Student: Which surface does the binder cover? The target is an SCP2 domain-containing protein from Actinomycetes, and the binder is a 91-residue minibinder.

Target: MRESFTAVLERNRTLAGEFATEPYEAAWAAEARWFVRTLERTGTGTRMRVTTQVSPDGLHWCDLDAEREVAGDLASWESSGFGGWLRLKGTVEGGPDAGAEAAAKVMIYLALKS

Starting binder: DEVSNREWRLAQRVVSKMHKIVREHFADDEEIRESFRNIVRQLLIADTEDEFEDLRRAARDFIEEVGKKIDPDDEVYIRLYRLYKRLMRIQ

Co-folded model of the target and the binder:
């Protein structure tokens, strides 16, 4: 029987500029599905871009995939071929006319299956 | 009152450690796994102190269910009980 578990990596967190999510130990899982809910958006043209990262020890990180834009109220994508620890590393930036106030308040879920 | 992000992160870490033990020792026990999933559901929605108390209650129900299945002197129970107590002490 396949094991299933949904972890919350960020809860009601306001992201601005560069960020990384709380690391999650996922070595037991074969598949992962990310969910990013954007609860609030501040600033004109605010965009979020993320890269999925993996780690053998939760301390040293490398990229698993290419950077992607996180759009809409609920975004989702799959990660596979990982081992050890997972996190998202990314940025929240405003559009060309925005001031320095660009931010996004999010929930980030990691749904894992063995 | 709202639970701080620091308190919530501590709770998430405790629950993640509990999950590792449940995965390792209760893989074939649907009652224990379902009881543990209730902890996860409560953590997902907890925002206020009252909702955090609901999380604590779910953790109490879980450790009681484990106690019905394994001896309190069992190392698995002792490890889970320690994590349960850590969860109860988060402020």
């Amino acid at each position: 029987m396949r094991e299933s578990f949904t972890a919350v990596l960020e809860r009601n967190r306001t992201l601005a500029g560069e960020f990384a999510t709380e690391p999650y130990e996922a070595a037991w899982a074969a598949e992962a599905r990310w969910f990013v809910r954007t609860l609030e958006r501040t600033g004109t043209g605010t965009r979020m871009r993320v890269t999925t990262q993996v780690s053998p020890d939760g301390l040293h990180w490398c990229d698993l995939d290419a950077e992607r834009e996180v759009a809409g109220d609920l975004a989702s994508w799959e990660s596979s071929g990982f081992g050890g620890w997972l996190r998202l590393k990314g940025t929240v930036e405003g559009g060309p006319d925005a001031g320095a106030e660009a931010a996004a308040k999010v929930m980030i879920y990691l749904a894992l299956k063995s | 009152d709202e639970v701080s992000n620091r308190e919530w992160r501590l709770a998430q870490r405790v629950v993640s450690k509990m999950h590792k033990i449940v995965r390792e020792h209760f893989a074939d026990d649907e009652e224990i796994r379902e009881s543990f999933r209730n902890i996860v559901r409560q953590l997902l929605i907890a925002d206020t102190e009252d909702e955090f108390e609901d999380l604590r209650r779910a953790a109490r129900d879980f450790i009681e269910e484990v106690g019905k299945k394994i001896d309190p002197d069992d190392e698995v129970y002792i490890r889970l009980y320690r994590l349960y107590k850590r969860l109860m002490r988060i402020q």

Tutor: Two binder helices lie over the target's N-terminal stretch, from M1 to N12, largely a strand, and reach nearby E22, Y24, W28 and Y109. All structures and effects here come from computation, not experiment.

Student: With the starting binder as the incumbent, what do the replacements E30→K and L43→E do?

Tutor: Computed binding stays about level, so the incumbent remains. In helix 2, position 30 loses a faint contact with target M1, while E43's backbone gains a hydrogen bond to target R11. Binder Q12 reaches target Y24, but contacts with target V8 and the salt bridge from binder D47 to R11 are lost. Gains and losses may cancel.

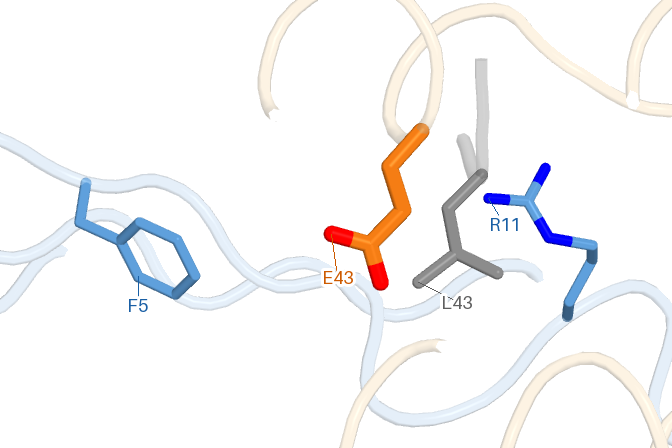
L43→E near target F5 and R11, with the old side chain gray, the new one orange and target residues blue. These views use one predicted model apiece and draw its polar contacts as dashes; the discussion ignores those that don't recur across predictions.

Student: What about R9→K with H19→D?

Tutor: This candidate is predicted to bind worse, and its placement is uncertain. In helix 1, R9 forms salt bridges with target E10 and E22, while H19 hydrogen-bonds to target E3 and rests against F5 and W28. Lysine keeps the charge, but aspartate removes a ring and might repel E3.

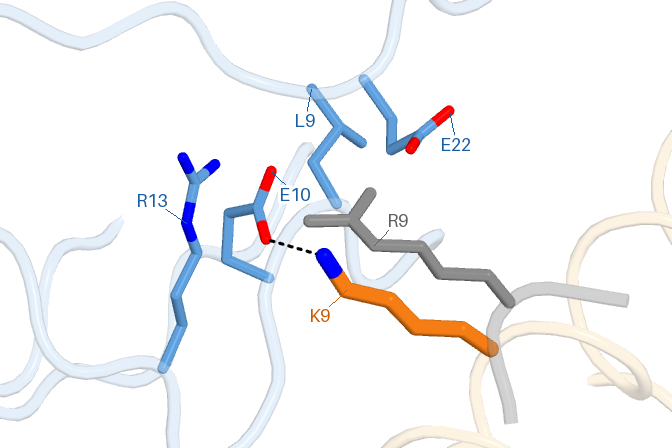
R9→K with target L9, E10, R13 and E22.

Student: And N5→E with Q12→I?

Tutor: Computed binding goes down sharply, with no reliable arrangement. Binder N5 only grazes target R11 and N12, but Q12 hydrogen-bonds to the backbone of target V8. Isoleucine's side chain cannot make that bond, which may contribute.

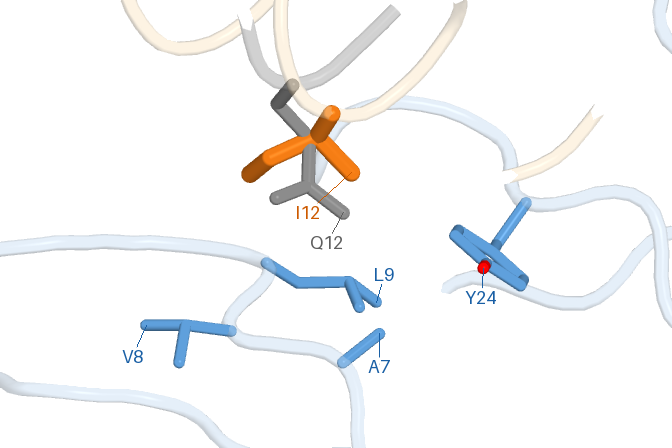
Q12→I with target A7, V8, L9 and Y24.

Student: How does N5→D with H19→R fare?

Tutor: It underperforms in silico, and its contacts cannot be trusted. Arginine could in principle pair with target E3, but may fit against target F5 and W28 less neatly than histidine's ring. The new acid at position 5 could also matter.

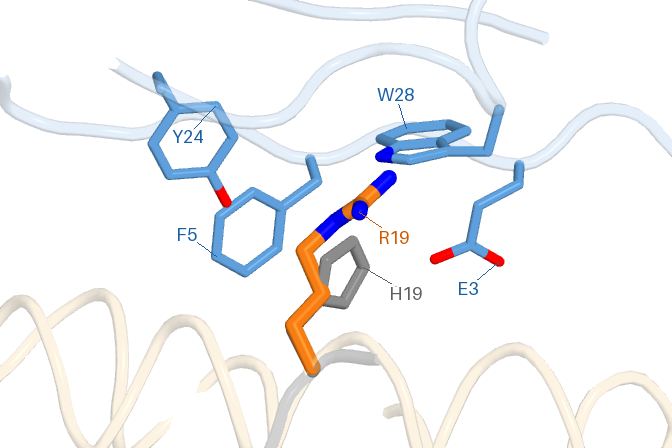
H19→R, laid onto the earlier design's pose, with target E3, F5, Y24 and W28.

Student: Suppose we take R33→K and L44→Y?

Tutor: The pair is predicted to bind worse, without a dependable pose. In helix 2, R33 forms a salt bridge with target E3, and L44 brushes target V8 and Y109. Lysine offers fewer hydrogen-bonding groups and tyrosine needs more room, so either could be responsible.

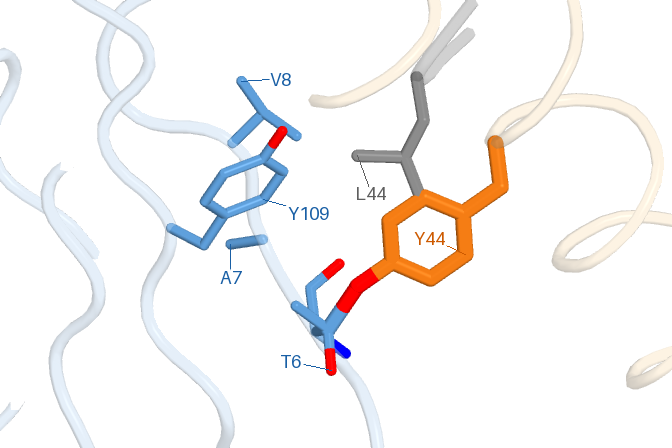
L44→Y with target T6, A7, V8 and Y109.

Student: What if L44→Y comes with F36→H?

Tutor: Computed binding goes down, and the placement is again doubtful. Binder F36 lies against target F5, and histidine is a more polar partner for that hydrophobic ring. The shared tyrosine is also suspect, though it is never tested alone.

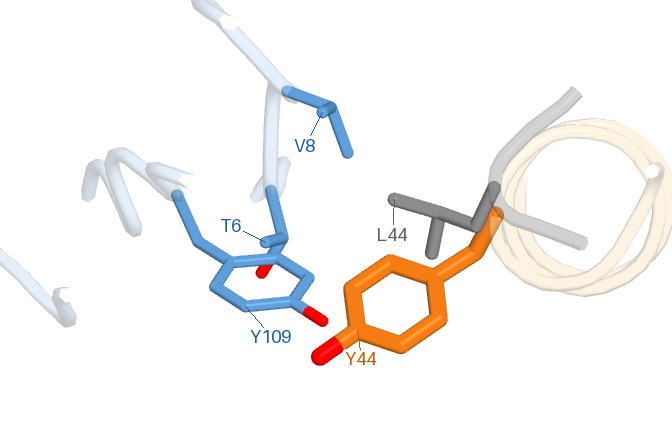
L44→Y with target T6, V8 and Y109.

Student: What happens with R33→H and A46→W?

Tutor: This candidate outperforms in silico and becomes the incumbent, carrying both replacements forward. H33 trades the salt bridge with target E3 for a hydrogen bond and also settles against target M1. In the binder's loop, A46 only skims target R11, whereas W46 bonds to it through its own backbone. Histidine's mix of ring and polarity may suit its site, but the credit cannot be divided.

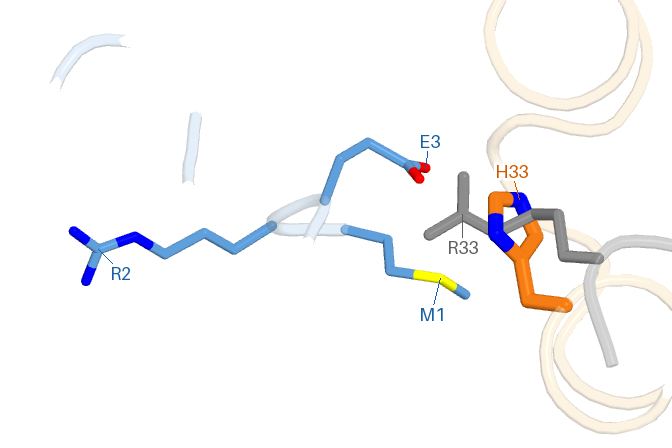
R33→H with target M1, R2 and E3.

Student: From there, what about Q12→M and E30→L?

Tutor: They underperform in silico. M12 keeps contact with target A7 and V8 and adds F5, but gives up the hydrogen bond to V8's backbone. L30 touches target M1 just as E30 does. Extra hydrophobic contact may not repay the lost bond.

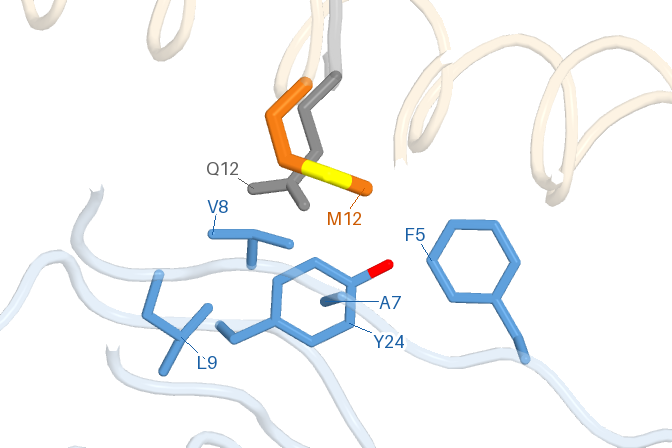
Q12→M with target F5, A7, V8, L9 and Y24.

Student: And E30→Y with H33→L?

Tutor: Down goes computed binding. Y30 leaves target M1, while L33 still touches it but cannot hydrogen-bond to target E3. Binder H19 loses its bond to E3 too, so that acid may lack the polar partners it needs.

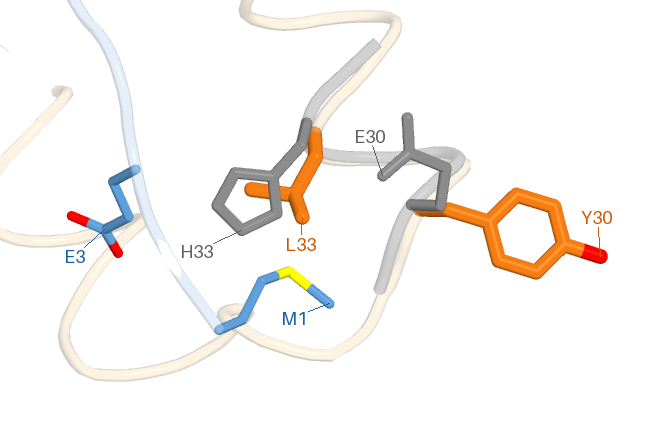
H33→L and E30→Y with target M1 and E3.

Student: How do L44→F and D47→N compare with the incumbent?

Tutor: They are predicted to bind worse, with the arrangement unresolved. Binder L44 now nestles against target T6 and Y109, where a ring may be awkward. Neutral asparagine also cannot keep D47's salt bridge with target R11.

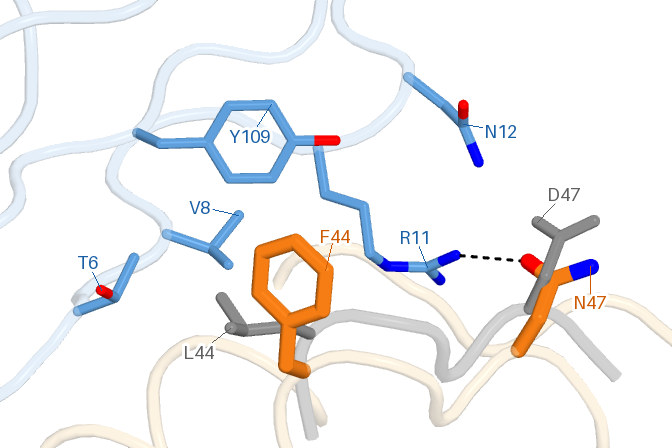
L44→F and D47→N with target T6, V8, R11, N12 and Y109.

Student: What comes of H19→L with R23→Y?

Tutor: The candidate underperforms in silico. L19 retains target F5 but loses W28 and the bond to E3. In helix 1, R23 lies against target E3 and W28, whereas Y23 shifts to M1, R2 and E3. Binder F36 also leaves F5, so weaker coverage of the target's aromatic rings is a plausible cause.

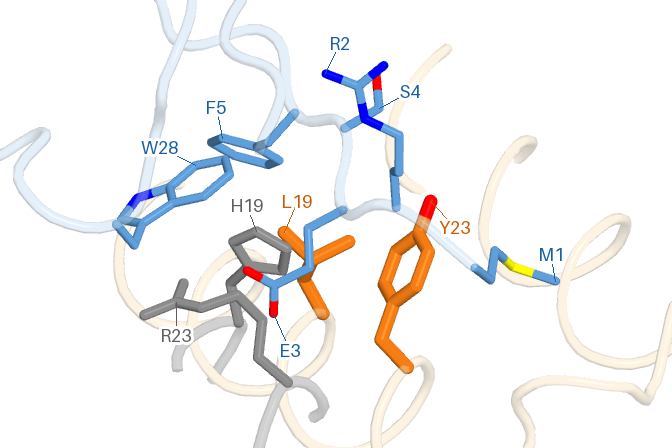
H19→L and R23→Y with target M1, R2, E3, S4, F5 and W28.

Student: And R23→L with L44→W?

Tutor: Computed binding goes down a long way, and no trustworthy pose emerges. Leucine lacks arginine's reach and charge beside target E3 and W28, while tryptophan may crowd target T6 and Y109. Both explanations are tentative.

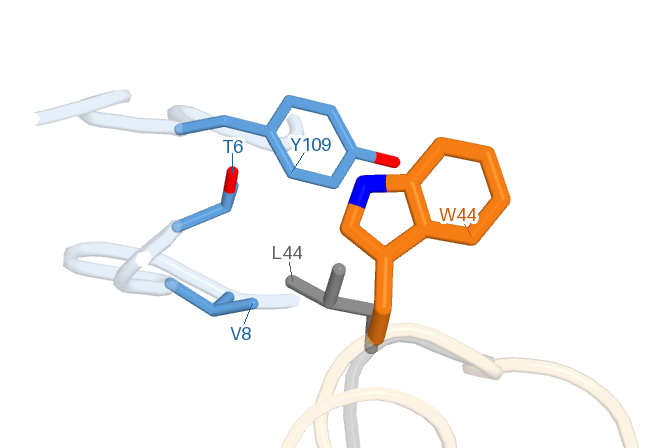
L44→W with target T6, V8 and Y109.

Student: What do S16→I and V40→N do?

Tutor: This pair is predicted to bind far better, and both enter the incumbent. In helix 1, position 16 exchanges a hydrogen bond to target Y24 for hydrophobic contact with Y24 and F5. In helix 2, N40 keeps valine's contact with F5 and adds a hydrogen bond to target T6's backbone. Amides suit exposed strand backbone and isoleucine suits aromatic faces, so either or both may help.

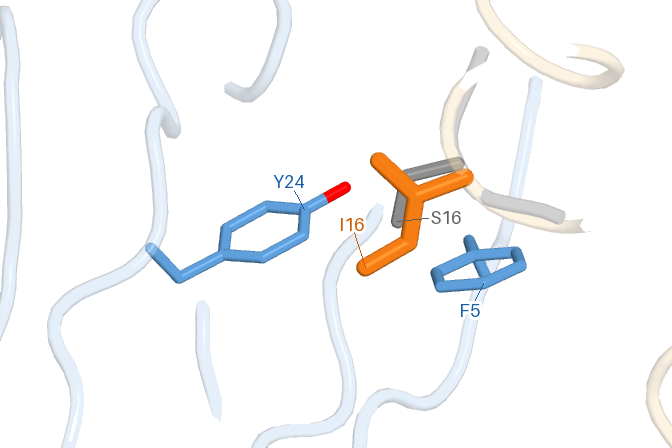
S16→I with target F5 and Y24.

Student: On that incumbent, how about N5→S and E30→L?

Tutor: They underperform in silico. Binder N5 now hydrogen-bonds to both the backbone and side chain of target R11, whereas the shorter serine makes no lasting contact. L30 preserves the contact with target M1, which points toward serine without isolating it.

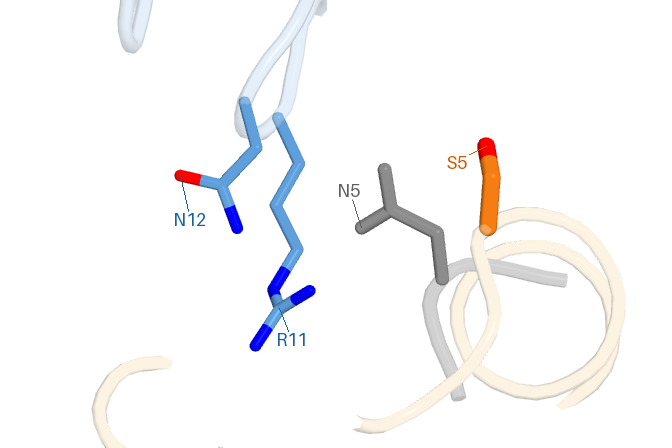
N5→S with target R11 and N12.

Student: And V3→I with W8→Y?

Tutor: Computed binding is essentially unchanged, so neither is kept. Near the start of helix 1, I3 gains contact with target R11, including a bond from its own backbone, and Y8 covers target V8 and R11 as tryptophan does. The contacts do not explain why the addition brings no gain.

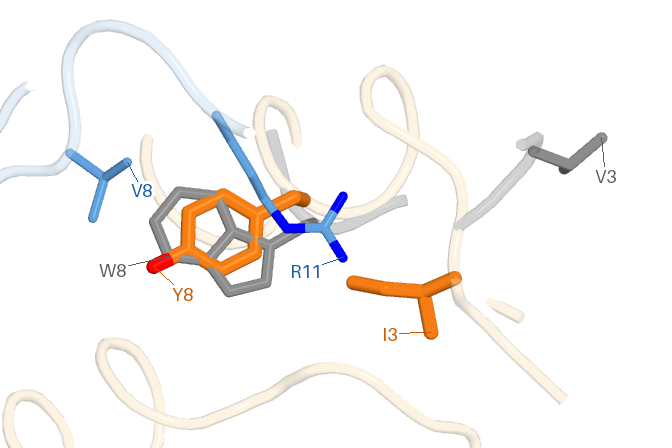
W8→Y and V3→I with target V8 and R11.

Student: What about R23→F with F36→L?

Tutor: That candidate is predicted to bind much worse. F23 still meets target E3 and W28, though without a positive charge, and L36 loses target F5. New salt bridges, from binder K20 to target E25 and binder R37 to E3, do not rescue it. The lost ring contact may be costly.

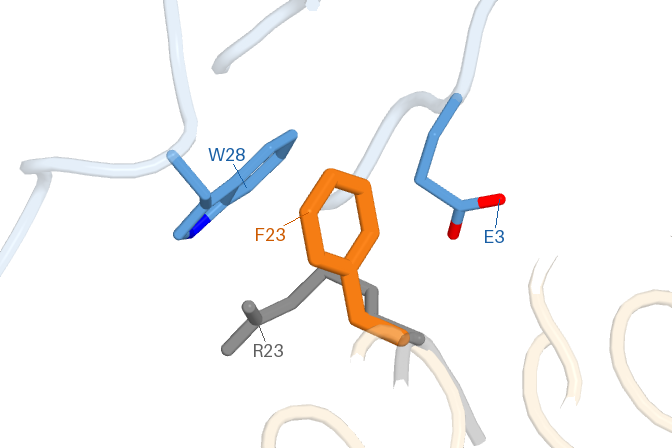
R23→F with target E3 and W28.

Student: How do I16→F and H19→N fare?

Tutor: They underperform heavily in silico, leaving the placement uncertain. Phenylalanine may be too bulky where I16 meets target F5 and Y24, and asparagine may be too small to span target E3, F5 and W28.

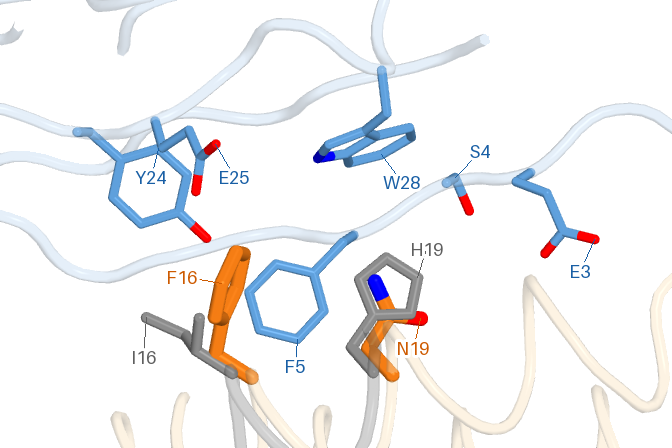
H19→N and I16→F with target E3, S4, F5, Y24, E25 and W28.

Student: And H19→N with L44→I?

Tutor: Computed binding goes down. N19 holds only target F5, losing E3 and W28, while I44 keeps target T6 and adds V8. The loss of histidine seems the likelier cause.

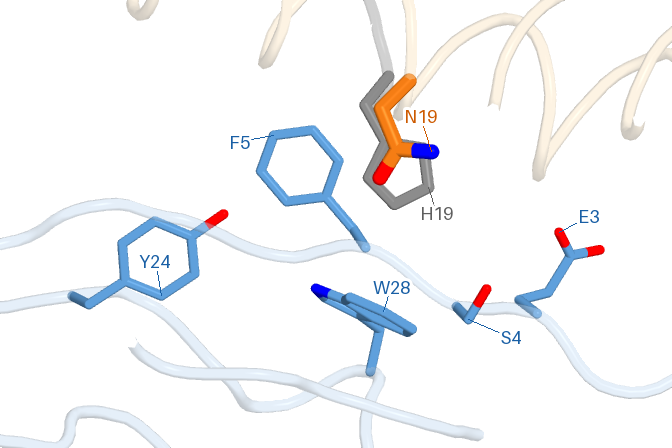
H19→N with target E3, S4, F5, Y24 and W28.

Student: What about W8→F with A27→S?

Tutor: It is predicted to bind about equally well, and the incumbent stays. F8 still covers target V8 and R11, suggesting that a smaller ring suffices. In the binder's loop, A27 grazes target M1, and S27 adds only a glancing contact with E3.

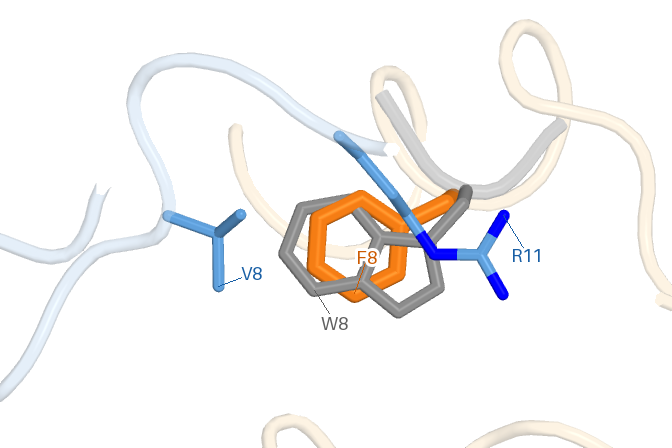
W8→F with target V8 and R11.

Student: Which design is best overall, and what does this target want?

Tutor: The best carries R33→H, A46→W, S16→I and V40→N. It is predicted to bind far better than the start, with a confidently modelled interface.

Final binder: DEVSNREWRLAQRVVIKMHKIVREHFADDEEIHESFRNINRQLLIWDTEDEFEDLRRAARDFIEEVGKKIDPDDEVYIRLYRLYKRLMRIQ

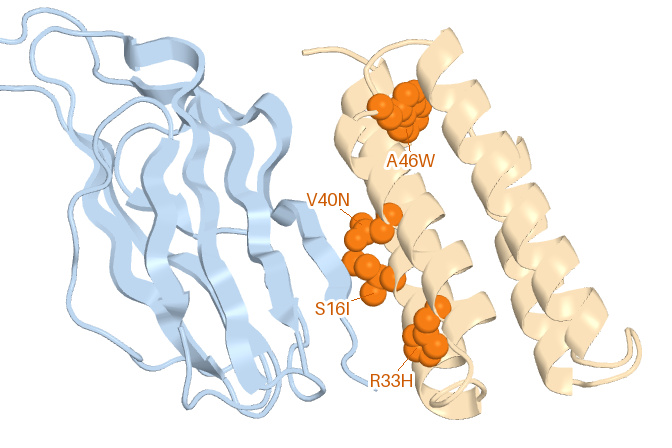
The final complex, with the target pale blue, the binder pale orange and side chains that differ from the start as orange spheres.

Student: Which positions carry that interface?

Tutor: The predictions favor surrounding target F5 with hydrophobic binder residues V15, I16 and F36, with I16 also covering target Y24. Binder H19 combines ring contact at target F5 and W28 with a hydrogen bond to E3, and R23 and H33 complete that end. Along the strand, they favor amides at binder 5, 12 and 40, which bond to the target's backbone. Near target R11, they support an acid at binder 47 and tolerate different aromatics at 8.

Because replacements come in pairs, individual preferences remain inferences. Still, the predictions argue against replacing binder H19 or R23, putting aromatic bulk at 44, removing the ring at 36, or trading the hydrogen bonds at 12 and 33 for purely hydrophobic contact.